The target is an F-box domain-containing protein from the rotifer Rotaria sp. Silwood2, and the binder is an antibody Fv. The site poses a mixed chemical problem. Its middle is greasy, built from phenylalanines, leucines and a cysteine. Around that lies a dense set of aspartates and glutamates, with a few lysines on the side facing the light chain. A binder has to bury apolar side chains in the middle without stranding charge there, and has to meet the acidic rim with suitable partners. Structures and binding outcomes alike are computed here, not measured.

Target: MSERKCQKTTQINEENRILNTTTITKFEHLPNELILTCFTYFDFYRLYEIFFGLNQHLNELILNQAKIYINLCSIPHGKFLTFCFKLNQLTTIGKNYPLSIQTWDEDKFNLILNDDFTKDKFSKLKSLSISNIKVSTLTDILFDETTKLYETLERLSLENEISGEDYEIEGKSQSNE

Starting Fv: VH: EVKLVESEGGLVQPGSSMKFSCTASGFTFKRYFMAWVRQVPGKGLEWVANIIGYNGDADYLDSLKSRFIISRDNAKNILYLQMSSLKSEDTATYYCARISVMGIFDYWGQGTTLTVSS VL: DIVMTQSQKFMSTSVGDRVSVTCKASQNIENFLAWYQQKPGQSPKALIYSASIRASGVPDRFTGSGSGTDFTLTINNVQSEDLAYFCQQFNDNSFTFGGGTKLEIK

Predicted structure:
């Protein structure tokens, strides 16, 4: 079931390549609006892998204007640190920020909550789609004082299997205050 | 303040096993990649292994992956290195280290020395 | 595996000098390059990340440059405690260090 959600992004990438080929028009010659529309079919990992570094124009579109969607499930094993590095460059060089996160990998989700991401990179986050995440982890990110996601999040999608046992862990976190 | 403290080192015979631990404080341990890096006398630094989350999401120096196991206990804030079938070339100072999102080892323990000798 | 080469194992210098430590990668690593300092009896300390960005608290006498395969750490105003420098790359699954460069202060 979770594999279905992760594989959706790959199918979209192939459709965009086919469209560009049939027009005899080079992709980089399309109006920026069309290029940016094509970019919305890719999560950030794939967007960067396919388009970044092809030329300066595309790089600037990704860094400054593209809507950035994170799918932690699309990141191959062993590429997570490279992904974090690239995401940090996006926010520091381009000042472009992720709009959504989709995941059912709690370890990767916890890792992007570190000081470098929590304090700055999720200030524009509007959508969060998660499953198999402990309630304490969800509470930590939603009510983080730095990002205040509870004020900016427009959509929260939860799938089954949020553990209720995490409530005891959350109480312990508050007692450290 | 970030603090990493390795367990005591030792002298062991070739073929023995040894387990190091590293106690972490001053940061939210579960949110960081952790690693072991060793320094062989007269040689430079060598990355041994890193672990991104719970057990099973670890990477190793290829020559060590059959003998070394990295693991972590996020509830206790402890990083482990289990070493088996030890050889004299495993003699080194072993460092516990934190990995930043920029791919650097931004905090290091004081190091703990393993000597493998007949 | 990516091999990091620091061809200068030892460099003689004096307090106040300007020195350049070099590091070469066996393949293009973009700017995925860090520099470390190690003083006697101490663990390594990060100086530079992303090839050219100083880590927090690092004096501006340390400057990193280069990209791709050829990288340089420039040290202005060498001090008596400046002893050993290592470069480090990361890629998808591994980290590799250079062999190190020791400064011999006269």
């Amino acid at each position: 079931m979770s594999e279905r959600k992760c594989q959706k992004t790959t199918q979209i990438n192939e459709e965009n390549r086919i469209l560009n080929t049939t027009t005899i028009t080079k992709f980089e010659h399309l109006p920026n609006e069309l290029i940016l529309t094509c970019f919305t079919y890719f999560d950030f990992y794939r967007l960067y892998e396919i388009f970044f570094g092809l030329n300066q124009h595309l790089n600037e579109l990704i860094l400054n204007q593209a809507k950035i969607y994170i799918n932690l499930c699309s990141i191959p094993h062993g590429k997570f640190l490279t992904f974090c590095f690239k995401l940090n460059q996006l926010t520091t060089i381009g000042k472009n920020y992720p709009l959504s996160i989709q995941t059912w990998d709690e370890d990767k989700f916890n890792l992007i909550l570190n000081d470098d991401f929590t304090k700055d990179k999720f200030s524009k986050l509007k959508s969060l789609s998660i499953s198999n995440i402990k309630v304490s982890t969800l509470t930590d990110i939603l009510f983080d004082e730095t990002t205040k996601l509870y004020e900016t999040l427009e959509r929260l999608s939860l799938e089954n299997e949020i553990s209720g046992e995490d409530y005891e862990i959350e109480g312990k976190s508050q007692s450290n205050e | 303040e970030v603090k990493l403290v390795e367990s005591e080192g030792g002298l062991v015979q070739p073929g023995s096993s040894m387990k190091f631990s590293c106690t972490a404080s001053g940061f939210t341990f579960k949110r960081y990649f952790m690693a072991w890096v060793r320094q062989v006398p007269g040689k430079g630094l060598e990355w041994v292994a890193n672990i991104i989350g719970y057990n099973g999401d670890a990477d190793y120096l290829d020559s060590l992956k059959s003998r070394f196991i990295i693991s972590r206990d996020n509830a206790k804030n402890i990083l482990y290195l289990q070493m088996s079938s030890l050889k004299s070339e495993d003699t080194a100072t072993y460092y516990c280290a934190r990995i930043s999102v920029m791919g650097i080892f931004d905090y290091w323990g004081q190091g703990t020395t393993l000597t493998v000798s007949s | 595996d990516i091999v990091m080469t620091q061809s200068q194992k030892f460099m003689s210098t004096s307090v106040g000098d300007r020195v350049s430590v070099t590091c070469k990668a066996s393949q293009n690593i973009e700017n995925f390059l860090a520099w470390y300092q190690q003083k006697p009896g101490q663990s390594p300390k990060a100086l530079i990340y992303s090839a050219s960005i100083r880590a927090s608290g690092v004096p501006d006498r340390f400057t990193g440059s280069g990209s791709g395969t050829d990288f340089t750490l420039t040290i202005n105003n060498v001090q008596s405690e400046d002893l050993a420098y290592f470069c480090q790359q990361f890629n998808d699954n591994s980290f590799t260090f250079g062999g190190g460069t020791k400064l011999e202060i006269k």

Binder residues carry the prefix H: or L:, and residues without a prefix belong to the target. Numbers run sequentially along each chain, not by an antibody numbering scheme. At the start, H:F33, H:I99, H:V101 and H:M102 cover the greasy centre (F80, L81, C84, F85, L111, F117). H:R31 pairs with D140, and L:F32, L:F90 and L:F95 add aromatic surface near L81 and F85. Each step is compared with the incumbent, the best design so far.

## Step 1: H:33 and L:50

The replacements are H:F33->T / L:S50->R. Computed binding goes down by a large margin, and the incumbent stays. H:F33, in CDR-H1, had been touching F80, L81 and L111, while L:S50, in CDR-L2, sat against F85. With both changed, the model no longer places the complex with confidence, so there are no new contacts to read. A likely reason is that threonine is too small and too polar to replace a phenyl ring in an apolar pocket, though the arginine arrives at the same time and may share the blame.

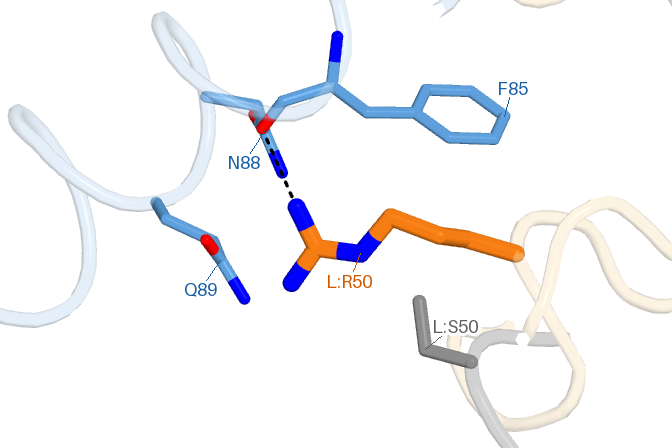
Close-up of L:S50->R, old side chain gray and new one orange, with target F85, N88 and Q89 in blue. In every panel, a dashed line is a polar contact in that particular model; the text goes by what most predictions agree on, which may be fewer bonds.

## Step 2: H:33, H:104 and L:32

The replacements are H:F33->Y / H:I104->F / L:F32->K. The prediction is level with the incumbent, which stays. H:Y33 still reaches F80, L81 and L111, as the phenylalanine did. H:104, in CDR-H3, has no steady target contact with either side chain. L:K32, in CDR-L1, keeps F85 but gives up T82 and K86. Elsewhere L:N93 gains contact with L81, including a hydrogen bond to its backbone, and H:I52 reaches D107. Tyrosine probably passes at H:33 because it keeps the aromatic ring.

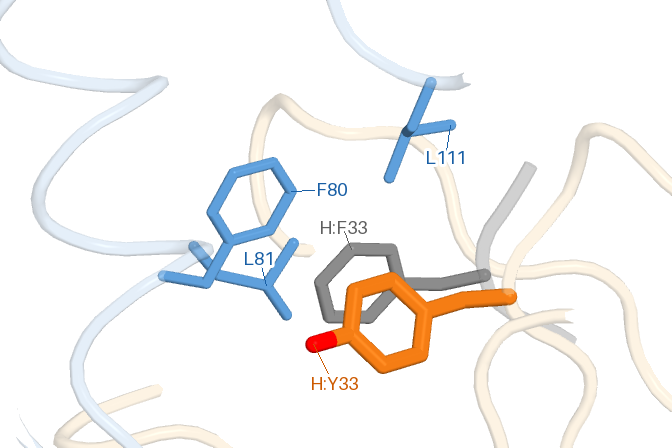
Close-up of H:F33->Y with target F80, L81 and L111.

## Step 3: H:32, L:32 and L:90

The replacements are H:Y32->F / L:F32->Y / L:F90->L. Computed binding hardly moves, and nothing is carried forward. H:F32 keeps N114 and adds D116. L:Y32 holds T82 and F85 but loses K86, and L:L90, in CDR-L3, keeps L81 but loses F85. H:R31 and H:R98 meanwhile pick up salt bridges with D115 and D116. All three new side chains remain largely apolar or aromatic, which may be why the trade is even.

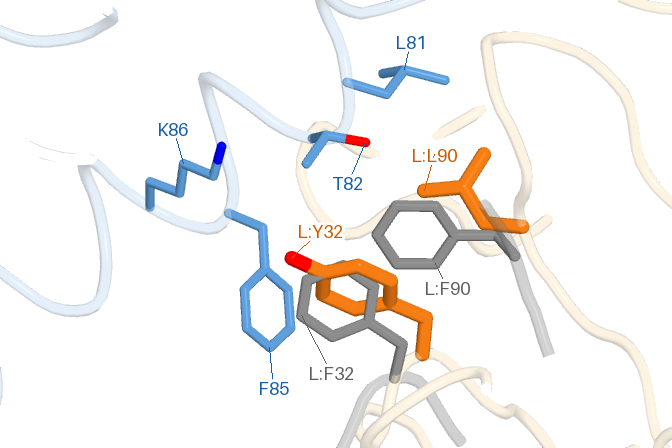
Close-up of L:F32->Y and L:F90->L with target L81, T82, F85 and K86.

## Step 4: H:54, H:101 and L:50

The replacements are H:Y54->R / H:V101->R / L:S50->P. This set comes out behind in the prediction, so the incumbent stays. H:R54, in CDR-H2, forms salt bridges with D105 and D107, where the tyrosine had offered a backbone hydrogen bond to D107. H:R101, in CDR-H3, touches N88, I112, N114 and F117 and bonds to the backbone of L111 and I112, but its charge lies close to K121. L:P50 loses F85. The binder also shifts, and H:R31 lets go of N114 while H:M102 lets go of F85. New polar contacts do not rescue the set, perhaps because a charge at H:101 suits neither the greasy centre nor the nearby lysine.

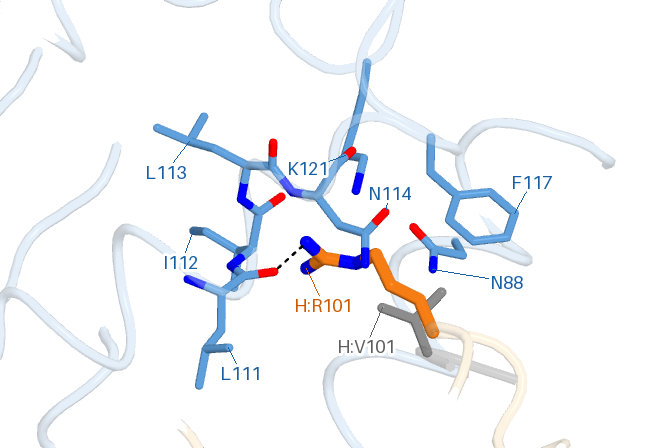
Close-up of H:V101->R with target N88, L111, I112, L113, N114, F117 and K121.

## Step 5: H:99 and L:92

The replacements are H:I99->Y / L:D92->Q. Computed binding drops sharply, and the incumbent stays. H:I99, in CDR-H3, had been resting against L81, and L:D92, in CDR-L3, had been holding K79 by a salt bridge. Again the model gives no placement it trusts, so the new contacts are unknown. Glutamine cannot supply the negative charge that pairs with K79, and tyrosine is bulkier than isoleucine. Either could matter, and the step does not separate them.

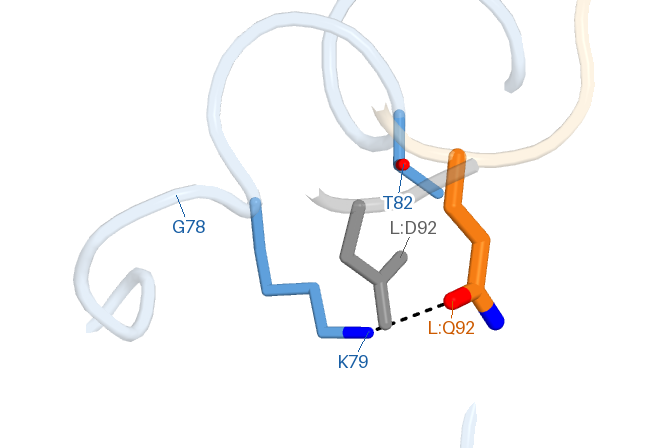
Close-up of L:D92->Q with target G78, K79 and T82.

## Step 6: H:57, H:106 and L:55

The replacements are H:D57->N / H:D106->H / L:A55->I. This set comes out ahead in the prediction, and all three replacements are carried forward. H:D57, in CDR-H2, had touched H77, and H:N57 has no steady partner. H:H106, in CDR-H3, now sits against F117, where the aspartate had touched nothing. L:I55, in CDR-L2, shows no steady contact, like the alanine before it. The binder settles into a shifted position in which H:R31 also touches N110 and D140 side by side with its salt bridge, H:I52 reaches D107 and H:Y54 reaches E106, while H:F33 loses F80. Removing two negative charges from a binder that faces an acidic rim may help, but no single replacement can take the credit.

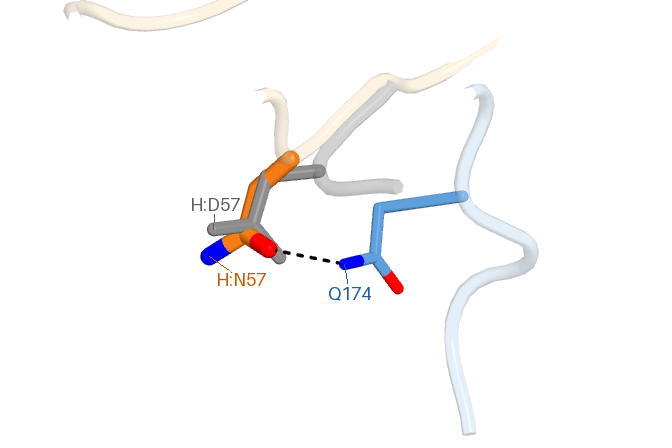
Close-up of H:D57->N, the old binder laid onto the new pose, with target Q174.

## Step 7: H:106 and L:50

The replacements are H:H106->V / L:S50->I. Computed binding goes down, and H:H106 and L:S50 remain. H:V106 has only a faint contact with F117, where the histidine had a firm one. L:I50 still meets F85, as the serine did. The weaker hold on F117 is the visible loss, plausibly because valine is smaller and has no aromatic ring.

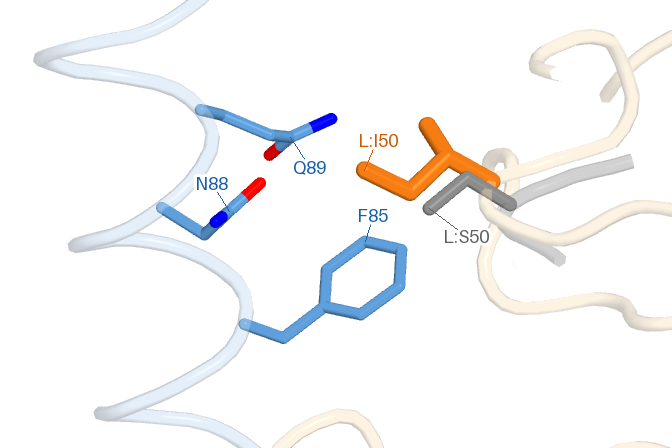
Close-up of L:S50->I with target F85, N88 and Q89.

## Step 8: H:58, L:32 and L:95

The replacements are H:A58->P / L:F32->Q / L:F95->L. The set falls behind in the prediction, and the incumbent stays. H:58, in CDR-H2, has no steady contact before or after. L:Q32 keeps F85 but loses T82, and L:L95, in CDR-L3, is left with only a trace of the contact that the phenylalanine made with L81. The binder shifts: H:Y54 gains N110, but H:M102 loses C84, H:H106 loses F117 and L:S50 loses F85. Part of the cost may be that leucine offers L81 less surface than phenylalanine does.

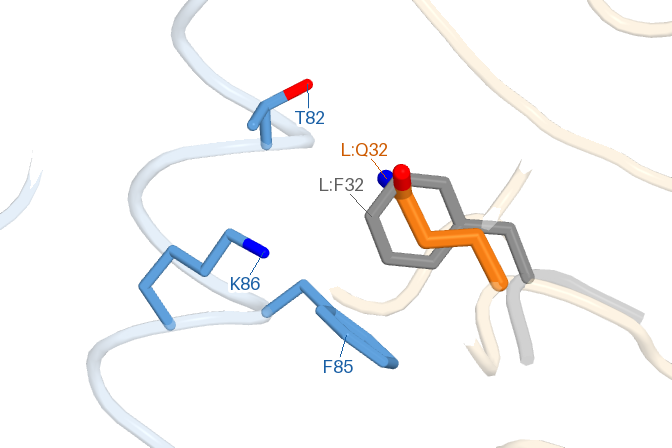
Close-up of L:F32->Q with target T82, F85 and K86.

## Step 9: H:31, H:101 and L:92

The replacements are H:R31->A / H:V101->L / L:D92->N. The prediction shows no real change, so the incumbent stays. H:A31 gives up the salt bridge with D140 but still touches N110 and N114. H:L101 keeps the valine's contacts with C84, L111, D115 and T118, along with its backbone hydrogen bond to D115, and adds F80, L81 and I112. L:N92 exchanges the salt bridge with K79 for a hydrogen bond. The larger apolar side chain at H:101 may make up for the charge pairs lost elsewhere.

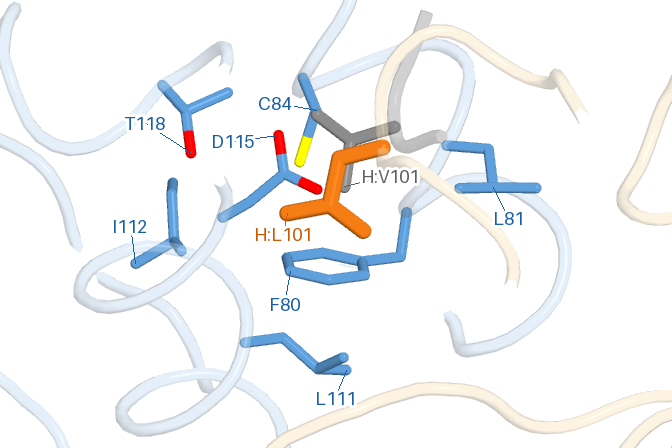
Close-up of H:V101->L with target F80, L81, C84, L111, I112, D115 and T118.

## Step 10: H:100, H:107 and L:49

The replacements are H:S100->L / H:Y107->I / L:Y49->W. Computed binding falls a long way, and none of them is kept. H:L100 still meets F117, as the serine did, and H:I107 loses the tyrosine's slight contact with D116. L:49, a framework position, turns from F117 to F85 and N88. The binder shifts, costing H:N55 its backbone hydrogen bond to D107, H:M102 its contact with C84 and H:I104 its contact with F117. Tryptophan's extra bulk could be what pushes the binder out of place, but the three replacements are not tested apart.

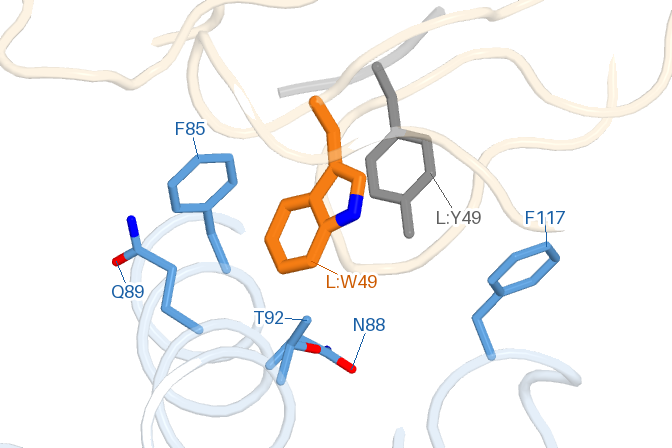
Close-up of L:Y49->W with target F85, N88, Q89, T92 and F117.

## Step 11: H:31 and H:57

The replacements are H:R31->K / H:N57->Q. The two designs come out even in the prediction, and the incumbent stays. H:K31 reproduces the arginine's contacts with N110 and D140, salt bridge included. H:Q57 gains a hydrogen bond and contact with H77, where the asparagine had nothing steady. Lysine presumably serves at H:31 because it keeps the positive charge facing D140. The gain at H77 brings no predicted benefit.

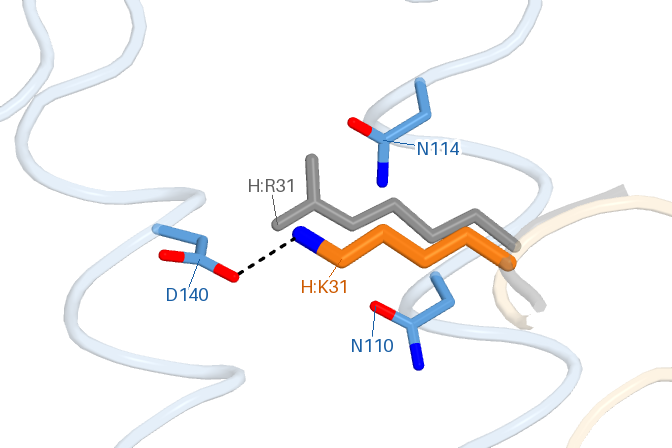
Close-up of H:R31->K with target N110, N114 and D140.

## Step 12: L:30 and L:90

The replacements are L:E30->G / L:F90->N. This pair lands far behind in the prediction, and the incumbent stays. L:G30, in CDR-L1, has no side chain with which to hold K86, so the glutamate's salt bridge is gone. L:N90 loses L81 and keeps only a slight contact with F85. The binder shifts, H:Y54 leaves E106, H:M102 exchanges F117 for T118, and L:N31 leaves F85. A small polar side chain is probably a poor stand-in for a phenyl ring between L81 and F85, though the lost salt bridge may contribute too.

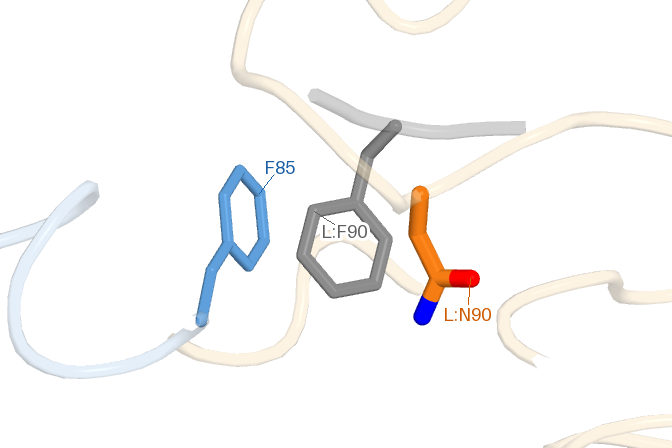
Close-up of L:F90->N, the old binder laid onto the new pose, with target F85.

## Step 13: H:31, H:100 and H:101

The replacements are H:R31->H / H:S100->F / H:V101->R. Computed binding is much lower, and the incumbent stays. H:H31 keeps N110 and gains N114 but loses D140. H:F100 moves from F117 to D116. H:R101 gives up C84, L111, D115 and T118 for N88 alone. As the binder shifts, H:Y54 loses both E106 and its backbone hydrogen bond to D107, and H:I52 loses D107. Trading valine for a charged side chain in the greasy centre again looks costly, with the usual caution that three changes came together.

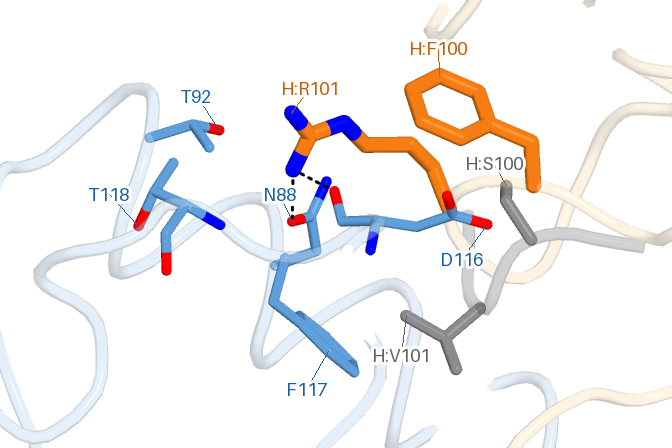
Close-up of H:V101->R and H:S100->F, the old binder laid onto the new pose, with target N88, T92, D116, F117 and T118.

## Step 14: H:32, H:102 and L:32

The replacements are H:Y32->H / H:M102->L / L:F32->K. Computed binding goes up, and all three are carried forward. H:H32 makes the same slight contacts with L111 and N114 as the tyrosine. H:L102, in CDR-H3, keeps C84, N88 and F117 but drops F85. L:K32 stays against F85 and adds a hydrogen bond to T82. Elsewhere H:R31 gains a hydrogen bond to N110 and H:V101 reaches F80, while L:S50 loses F85. Lysine's long carbon chain and polar end may let it serve F85 and T82 together, but the step does not show which replacement matters most.

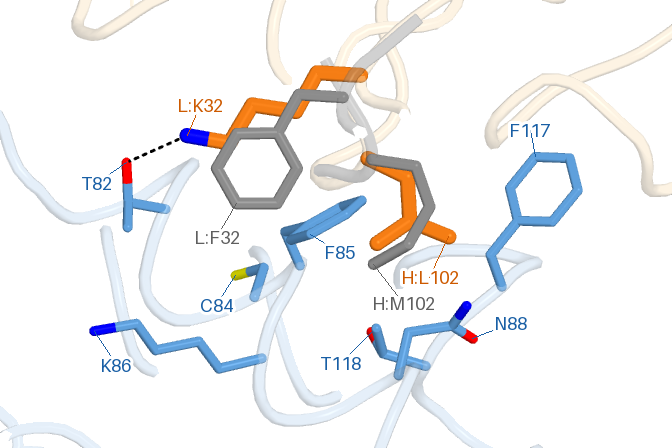
Close-up of H:M102->L and L:F32->K with target T82, C84, F85, K86, N88, F117 and T118.

## Step 15: H:52 and L:31

The replacements are H:I52->D / L:N31->K. The pair comes out ahead in the prediction, and both are carried forward. H:D52, in CDR-H2, loses L111 and sits close to D107, negative beside negative. L:K31 keeps the asparagine's contact with F85. Around them, H:G53 gains a backbone hydrogen bond to D107, H:Y54 touches D107, and H:F33 exchanges L81 for F80. The contacts do not explain why an aspartate should be favored beside another aspartate, so the gain is best left as an open question.

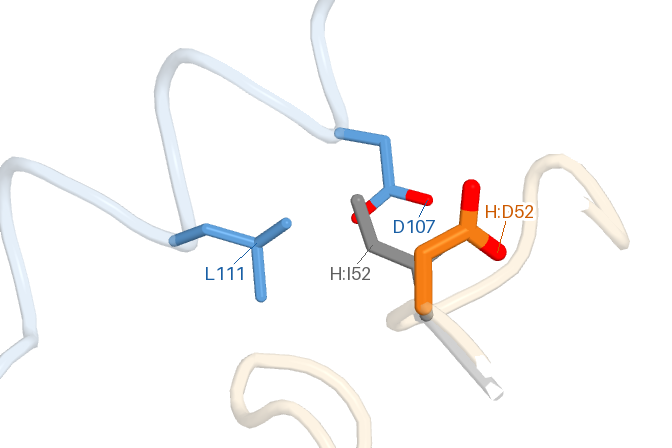
Close-up of H:I52->D with target D107 and L111.

## Step 16: H:53, H:55 and L:90

The replacements are H:G53->E / H:N55->R / L:F90->V. The prediction puts this set behind, and the incumbent stays. H:E53 touches D107 and L111 but loses the glycine's backbone hydrogen bond and brings a like charge close to D107. H:R55 makes no steady contact, where the asparagine had bonded to D105 and, through its backbone, to D107. L:V90 loses both L81 and F85. H:R31 also loses its hydrogen bond to N110. Another negative charge beside D107 is a plausible cost, as is the loss of the ring at L:90.

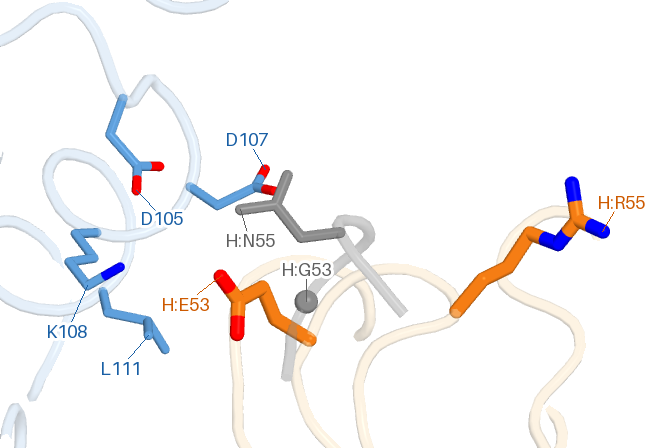
Close-up of H:G53->E and H:N55->R with target D105, D107, K108 and L111.

## Step 17: H:33 and H:54

The replacements are H:F33->Y / H:Y54->F. Computed binding is essentially unchanged, and the incumbent stays. H:Y33 keeps F80 and L111 and adds L81. H:F54 loses the tyrosine's hydrogen bonds to E106 and N110 but keeps its contacts with E106 and D107 and its backbone hydrogen bond to D107. What the two phenylalanine and tyrosine side chains share, the aromatic ring, probably matters more at both positions than the hydroxyl.

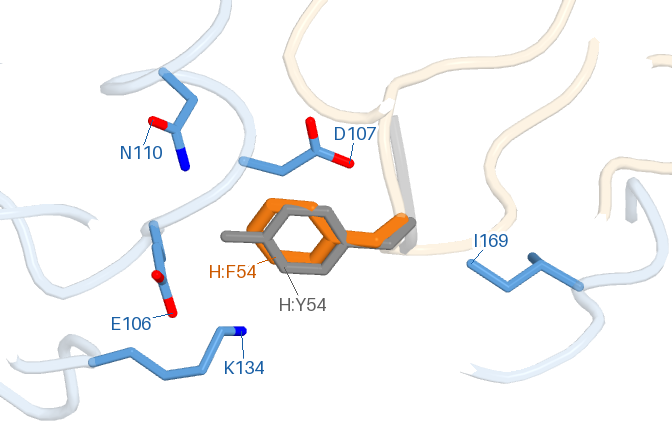
Close-up of H:Y54->F with target E106, D107, N110, K134 and I169.

## The best design

The overall best is the incumbent from step 15, predicted to bind far better than the start. It carries H:Y32->H / H:I52->D / H:D57->N / H:M102->L / H:D106->H in the heavy chain and L:N31->K / L:F32->K / L:A55->I in the light chain.

Final Fv: VH: EVKLVESEGGLVQPGSSMKFSCTASGFTFKRHFMAWVRQVPGKGLEWVANIDGYNGNADYLDSLKSRFIISRDNAKNILYLQMSSLKSEDTATYYCARISVLGIFHYWGQGTTLTVSS VL: DIVMTQSQKFMSTSVGDRVSVTCKASQNIEKKLAWYQQKPGQSPKALIYSASIRISGVPDRFTGSGSGTDFTLTINNVQSEDLAYFCQQFNDNSFTFGGGTKLEIK

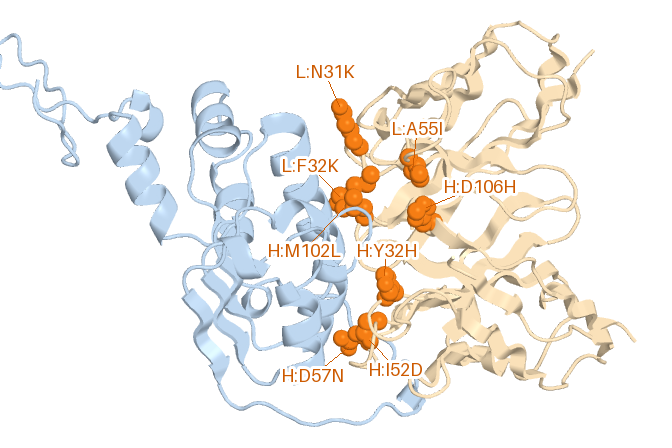
The whole final complex, target pale blue and binder pale orange, with the side chains that differ from the start as orange spheres.

## What this target wants from a binder

The predictions favor an apolar core in the heavy chain. H:33 wants an aromatic ring: phenylalanine and tyrosine are interchangeable, while threonine appears only in a failed pair. H:101 wants a medium apolar side chain, valine or leucine, and arginine falls behind in both sets that include it. Leucine serves well at H:102. Histidine at H:106 is favored over valine, though that comparison also changed L:50.

Against the acidic rim, the stretch from H:53 to H:55 works largely through its backbone. Glycine and asparagine suit its two ends, and an aromatic ring suits H:54. H:31 is more forgiving than its salt bridge suggests, since arginine, lysine and even alanine come out level in their sets. Adding negative charge is usually a risk here, yet H:D52 belongs to a favored pair, so the rule is not absolute.

In the light chain, L:90 favors phenylalanine or leucine, while sets with asparagine or valine lose ground. L:32 accepts phenylalanine, tyrosine or lysine, but glutamine sits in a weaker set. L:92 does well with aspartate or asparagine near K79. Changes at L:50 never come out ahead, though none was tested alone.

The final heavy chain also runs its backbone along the target's 169 to 174 stretch, with hydrogen bonds from H:G56, H:A58, H:I70 and H:R72. These are absent from the starting contacts, and they suggest preserving the framework's shape there. Above all, the predictions advise against placing charge in the greasy centre, or shrinking the rings that fill it.